# Mutating a minibinder against a Thalassoglobus BON domain protein

The surface covered by the binder was mostly one helix of the target, a BON domain protein from Thalassoglobus. It ran from a pair of tyrosines, past a lysine and several glutamines, to a methionine and an aspartate, with a loop and a strand at its edges.

Target sequence: MAVLNLLNSPDKVRQPTKLNSAGQQICKSANAILNRQYVLGIQRLECLWENGKLTITGRVPLYYHKQLAQQLIMDANIGGIKLLVNEIEVC

Starting minibinder, 64 residues: MSEEIKKRLEEAKQTIKEMKEGGAPKEEAEKIVLRSLYFIPFESDEDKDQVKAELKSEIEKYQN

A model of the two together, with the target as the first chain:
Amino acid sequence: MAVLNLLNSPDKVRQPTKLNSAGQQICKSANAILNRQYVLGIQRLECLWENGKLTITGRVPLYYHKQLAQQLIMDANIGGIKLLVNEIEVC
Amino acid sequence: MSEEIKKRLEEAKQTIKEMKEGGAPKEEAEKIVLRSLYFIPFESDEDKDQVKAELKSEIEKYQN
């Protein structure tokens, strides 16, 4: 088991200096909600933040996944989101 | 009705079709698509009512 220190590289674990920004916290919360979905194509989606705008990105096989991801973020009642944009690609 | 609203309506109709084919309960499909209306920037009540009526019509086909 000689790989633990290589996987614990400081530059891999360290976050950028602005970890406490409200936008980064919002984005991290949204990503966590999507990434913990049990069975859906939603767990690989990623959110991006820009001055009040949260954009959901990624690819899913069903329109149902696209709509559900949007609803999951909405239901989480994450404060501070001025605009939620769904740019998920259905392929 | 704007092109963005038309796109959102078509996506909602596809969602209903997918959930129906996957055996999801009708009320679950209705809930997810009607709640999606919140994200649609309707310019008029007429457009909102038309979209809602079309989605309700698609949901009624769920039983047939």

Structures and outcomes alike came from computation, with no assay behind them. Each round mutated the best binder so far, the parent sequence, and was judged against it.

## Round 1: Glu11Gln and Ile32Val

Glu11, on binder helix 1, lay against target Tyr63 and formed a salt bridge with Lys66. Ile32, on helix 2, touched target Tyr64, Gln67 and Leu68. Our calculations indicated that Glu11Gln with Ile32Val strongly disfavored complex formation. No reliable pose emerged, and either the lost charge or the smaller side chain could have been responsible.

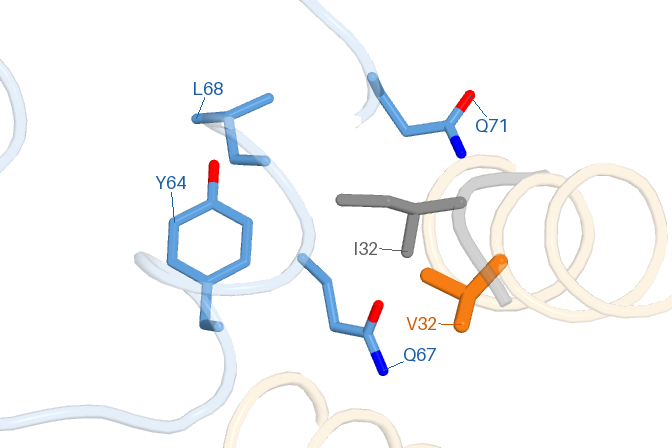
Ile32Val overlaid on the parent pose, with the old side chain gray, the new one orange, and target Tyr64, Gln67, Leu68 and Gln71 blue. Only one of the repeated predictions is pictured each time, with dashes for its possible hydrogen bonds; only those that persist from model to model count as bonds in the text.

## Round 2: Ile32Leu

Ile32Leu moved the branch point of that same helix 2 side chain. This variant was predicted to bind better and became the parent sequence. Leu32 kept target Tyr64 and Gln67 and traded Leu68 for Gln71. Its shape may have fitted better, and leucine also suits helices better than isoleucine does.

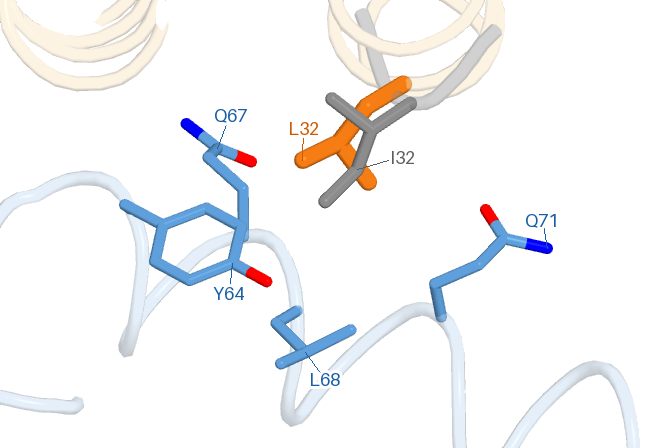
Ile32Leu with target Tyr64, Gln67, Leu68 and Gln71.

## Round 3: Phe39Asn

Phe39, on helix 2, rested on target Gln70, Met74 and Leu84. With Phe39Asn, the predicted affinity rose, and the mutation was kept. Asn39 still touched Gln70 and Met74 and hydrogen-bonded to the Leu84 backbone, probably satisfying a polar group on the strand as a phenyl ring could not.

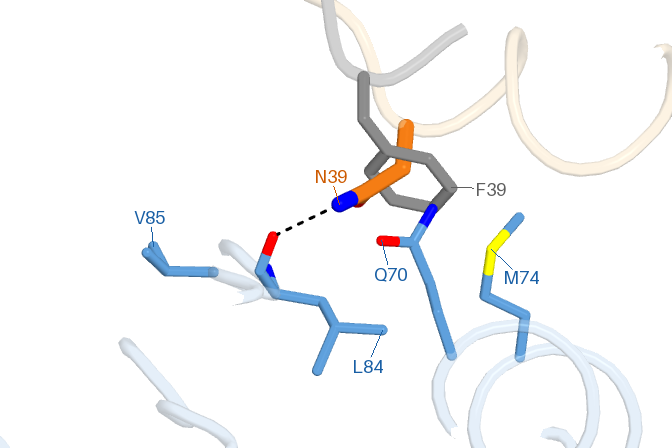
Phe39Asn with target Gln70, Met74, Leu84 and Val85.

## Round 4: Ala24His

Ala24, in a binder loop, had no lasting target contact. Ala24His was computed to be neutral toward complex formation and was set aside. The histidine reached target Tyr64, but binder Asn39 lost its packing on Gln70 and Met74, perhaps cancelling the gain.

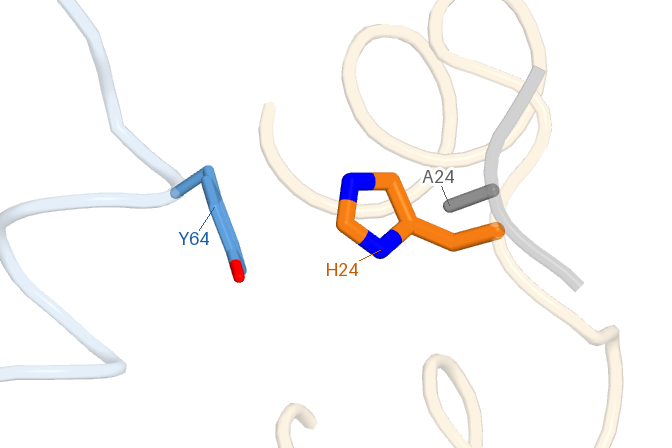
Ala24His with target Tyr64.

## Round 5: Arg35Lys and Lys56Arg

Arg35, on helix 2, touched target Gln71 and paired with Asp75, while Lys56, on helix 3, made no steady contact. The double mutant was predicted to bind far worse and could not be placed reliably. Both charges were preserved, so arginine's reach at position 35 may have mattered, although neither mutation was isolated here.

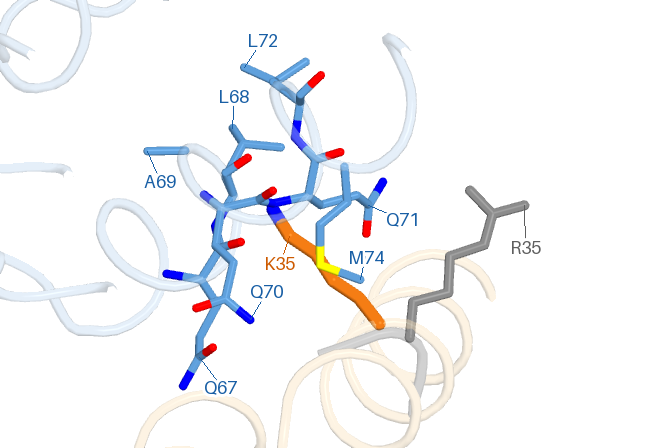
Arg35Lys overlaid on the parent pose, near target Gln70, Gln71 and Met74.

## Round 6: Arg8Glu, Glu11Ile, Glu18Phe and Ser36Thr

On helix 1, Arg8 grazed target Gln70, Glu11 paired with target Lys66, and Glu18 lay on target Leu62 and Tyr63 while hydrogen-bonding to the Tyr63 and Tyr64 backbone. Ser36, on helix 2, brushed target Gln67 and Gln70. With all four mutated, the modelled affinity fell sharply, leaving no dependable pose. Removing both glutamates' polar interactions was a plausible cause.

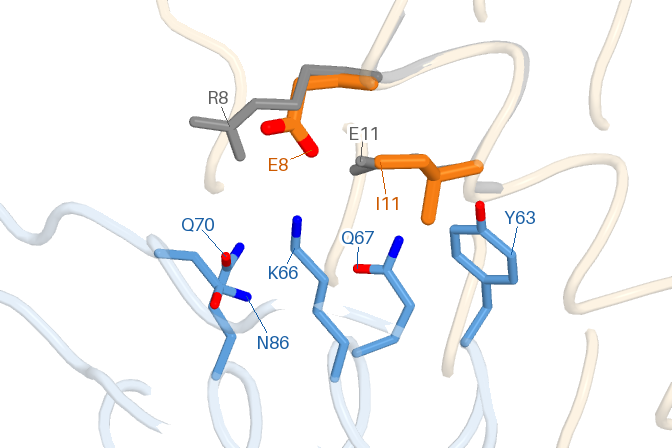
Glu11Ile and Arg8Glu overlaid on the parent pose, near target Tyr63, Lys66, Gln67 and Gln70.

## Round 7: Glu11Ser

Glu11Ser changed only the glutamate facing target Tyr63 and Lys66. In our calculations it strongly disfavored the complex, and no convincing pose remained. Short, neutral serine presumably replaced neither the salt bridge nor the packing.

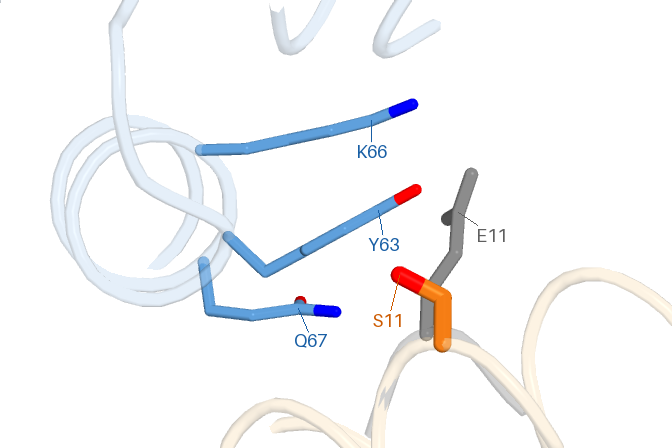
Glu11Ser overlaid on the parent pose, with target Tyr63, Lys66 and Gln67.

## Round 8: Ala24His and Lys61Ala

Neither Ala24 in the loop nor Lys61 on helix 3 steadily touched the target. This variant was predicted to bind better, and both mutations were carried forward. His24 met target Tyr64, and binder Lys31 engaged target Gln71 and Asp75, although binder Thr15 and Asn39 lost some packing. Since Ala24His alone had been neutral, Lys61Ala apparently contributed, though Ala61 had no contact to explain how.

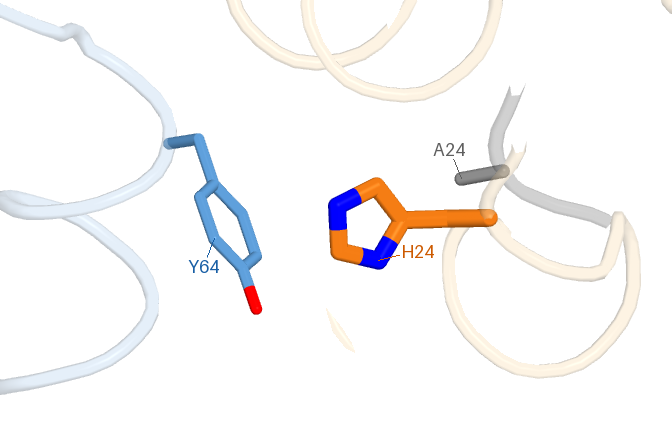
Ala24His beside target Tyr64.

## Round 9: Lys31Tyr and Ser36Asn

On helix 2, Lys31 touched target Gln71 and paired with Asp75, while Ser36 lay against target Gln67. With both mutations, the predicted affinity stayed about where it was, and the parent sequence stood. Tyr31 hydrogen-bonded to Asp75, and Asn36 to target Gln67 and Gln70. These bonds may only have offset losing the salt bridge and binder Tyr38's contact with target Met74.

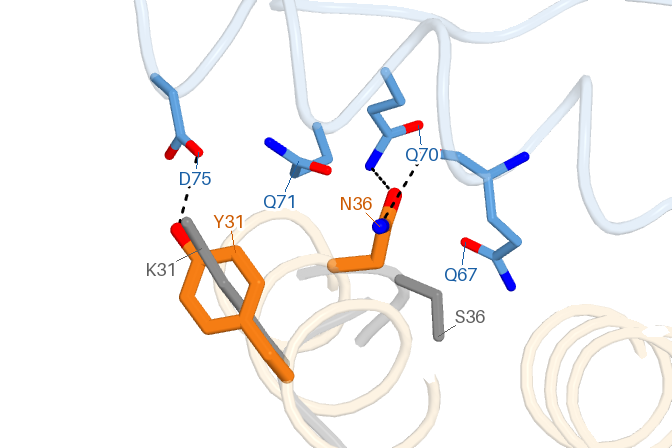
Ser36Asn and Lys31Tyr with target Gln67, Gln70, Gln71 and Asp75.

## Round 10: Glu11Ile and Leu32Phe

Glu11 held target Tyr63 and Lys66, and Leu32 sat among target Tyr64, Gln67, Leu68 and Gln71. Our calculations indicated that these mutations strongly disfavored association. Phe32 kept leucine's partners and Ile11 touched Tyr63 and Gln67, but the salt bridge was gone. That loss fitted round 7, though phenylalanine's bulk may also have hurt.

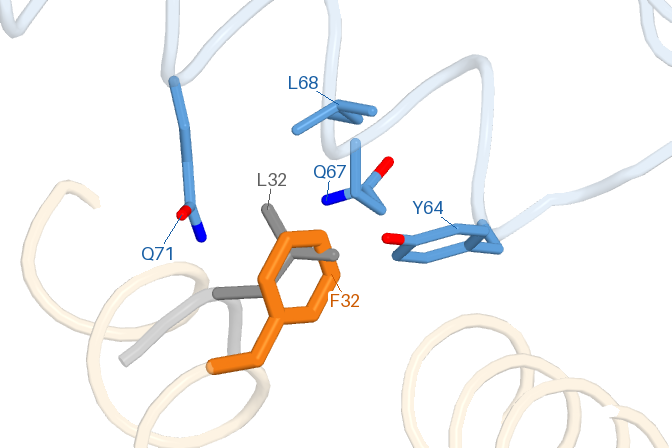
Leu32Phe with target Tyr64, Gln67, Leu68 and Gln71.

## Round 11: Arg35Lys

Arg35 now lay across target Gln71 and Met74, paired with Asp75 and made a backbone hydrogen bond to Gln70. The Arg35Lys variant was predicted to bind worse. Lysine kept Gln71 and the salt bridge but lost Met74 and Gln70, suggesting that arginine supplied shape as well as charge.

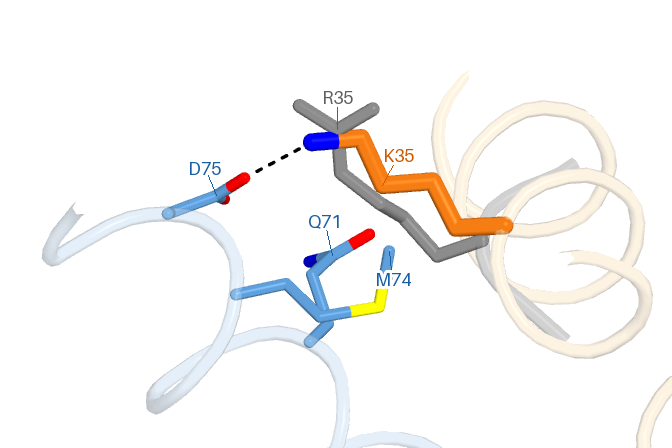
Arg35Lys with target Gln71, Met74 and Asp75.

## Round 12: Ala12Gln and Tyr38Phe

Ala12, on helix 1, skimmed target Gln67, and Tyr38, on helix 2, leaned on target Met74. With both mutated, the computed affinity dropped steeply. Gln12 gained no packing, Phe38 lost Met74, and binder Lys31 lost target Gln71 and Asp75. That end of the interface may have loosened, through either mutation.

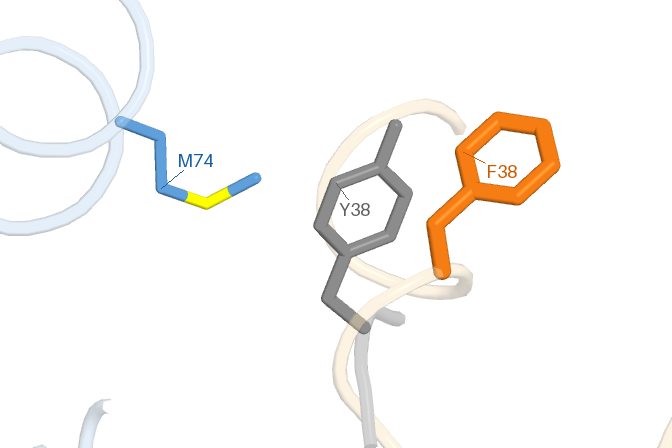
Tyr38Phe with target Met74.

## Round 13: Ala12Tyr, Met19Leu, His24Thr and Arg35Ser

Ala12 bordered target Gln67, Met19 on helix 1 and His24 both touched target Tyr64, and Arg35 spanned target Gln70, Gln71, Met74 and Asp75. Together the mutations were calculated to disfavor binding strongly, and no trustworthy pose was found. Both ends of the interface had probably been weakened at once.

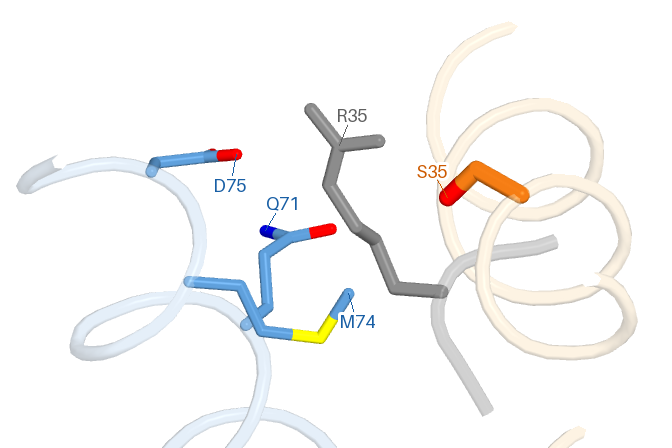
Arg35Ser overlaid on the parent pose, with target Gln71, Met74 and Asp75.

## Round 14: Ala12Leu, Gln14Met, Lys26Leu and Gln63Phe

On helix 1, Ala12 hardly reached target Gln67 and Gln14 rested on target Tyr63. The binder's Lys26 (helix 2) and Gln63 (helix 3) had no steady contacts. This variant was predicted to bind better and became the parent sequence. Leu12 packed against Gln67, Met14 stayed on Tyr63, and the other two remained out of contact. Binder Thr15 gained a hydrogen bond to the target's Tyr63 backbone, and Ser36 one to target Gln67. Snugger helix 1 packing was a plausible reason, though no mutation was tested alone.

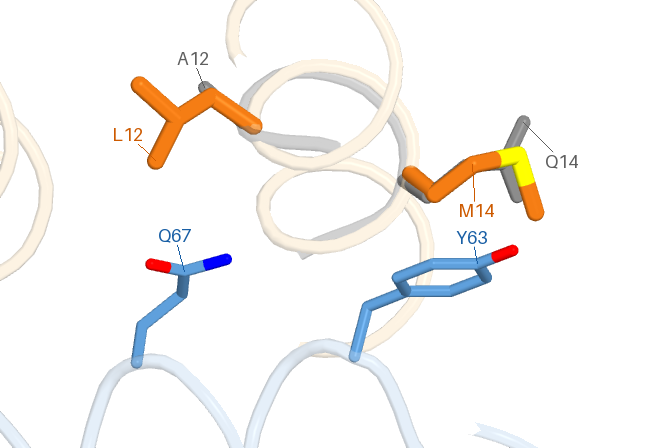
Gln14Met and Ala12Leu with target Tyr63 and Gln67.

## Round 15: Met19Phe, Leu32Phe, Arg35Ser and Tyr62Leu

Met19 and Leu32 shared target Tyr64, Arg35 paired with target Asp75, and binder Tyr62, on helix 3, lay outside the interface. With these mutations, the predicted affinity fell a long way. Both phenylalanines touched Tyr64, but binder His24 lost it, and Ser35 only grazed target Gln71. Crowding and the missing salt bridge may both have counted.

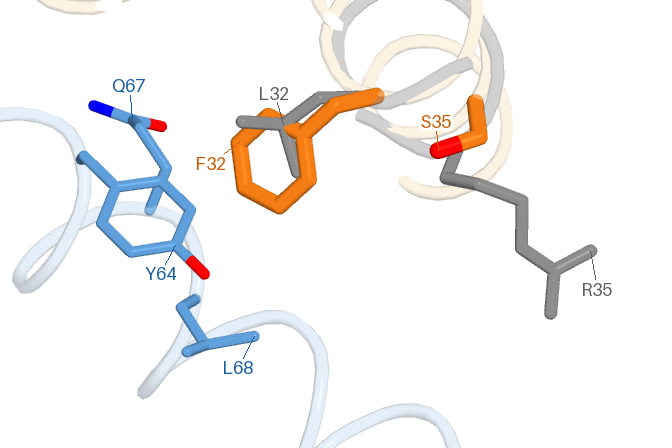
Leu32Phe and Arg35Ser with target Tyr64, Gln67 and Leu68, the old binder overlaid on the new pose.

## Round 16: Leu12Met

Leu12 sat against target Gln67. Our calculations indicated that Leu12Met disfavored complex formation. Methionine scarcely reached Gln67, and binder Glu28, Arg35 and Asn39 lost interactions with target Tyr64, Met74 and Gln70, respectively. Branched leucine perhaps seated the binder more firmly than a flexible chain could.

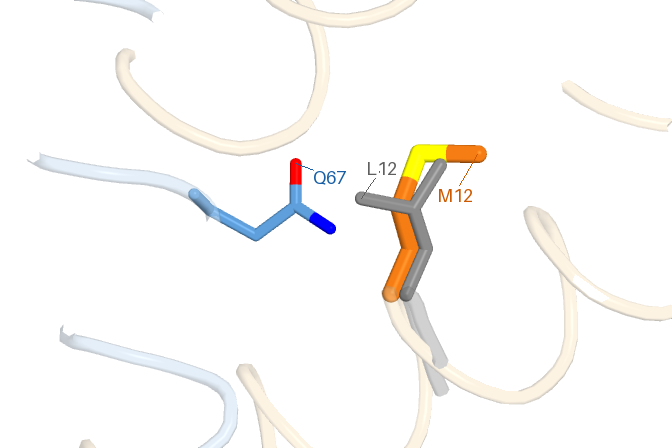
Leu12Met with target Gln67.

## Round 17: Ser36Tyr

Ser36 hydrogen-bonded to target Gln67. The Ser36Tyr variant was predicted to bind much worse. The ring lay on target Gln67 and Gln70 without that bond, and binder Thr15, Arg35 and Asn39 all lost interactions. Asparagine had been tolerated here alongside Lys31Tyr, so bulk was the likely problem.

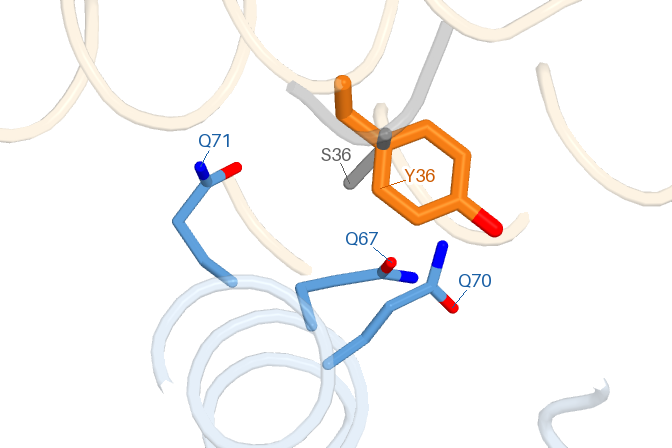
Ser36Tyr with target Gln67, Gln70 and Gln71.

## Round 18: Met19Phe, Leu32Arg, Arg35Gly and Asn39Phe

Met19 and Leu32 touched target Tyr64, Arg35 paired with target Asp75, and Asn39 bonded to target Gln70 and the Leu84 backbone. With all four mutated, the modelled affinity plunged, and no credible pose remained. Lost polar bonds, a charge in a packing site and a glycine within a helix could each have contributed.

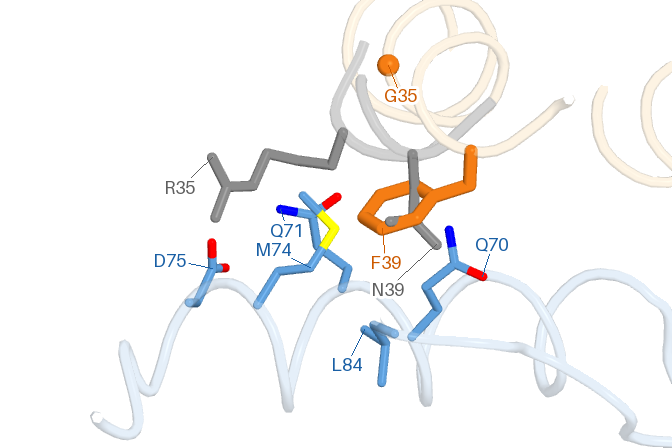
Asn39Phe and Arg35Gly overlaid on the parent pose, with target Gln70, Gln71, Met74, Asp75 and Leu84.

## The final design and what the target wanted

The best design came from round 14 and was predicted to bind far better than the start. It carried Ala12Leu, Gln14Met, Ala24His, Lys26Leu, Ile32Leu, Phe39Asn, Lys61Ala and Gln63Phe.

Final sequence: MSEEIKKRLEELKMTIKEMKEGGHPLEEAEKLVLRSLYNIPFESDEDKDQVKAELKSEIEAYFN

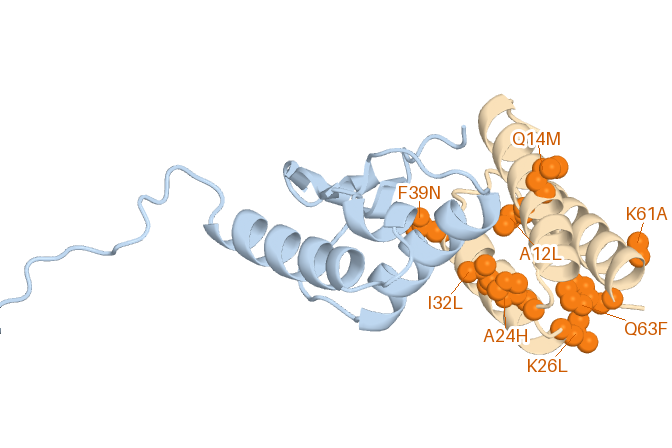
The final complex, with the target pale blue, the binder pale orange and side chains that differ from the start as orange spheres.

The predictions favored complementary charges at either end of the target helix: binder Glu11 against target Lys66, and binder Arg35, supported by Lys31, against target Asp75. Around the target's Tyr63 and Tyr64, the favored design placed Met14, Met19 and His24 for packing, with Thr15 and Glu18 bonding to the backbone. In the middle, the predictions preferred leucines at binder positions 12 and 32 and a compact polar residue at 36, all facing target Gln67. Farther along, they favored Asn39 bonding to the target strand, with Tyr38 retained on target Met74.

They argued against lysine at 35, methionine at 12 and a bulky ring at 36. Every variant lacking Glu11 was predicted to bind far worse. So were those with phenylalanine or arginine at 32, although these were tried only alongside other mutations.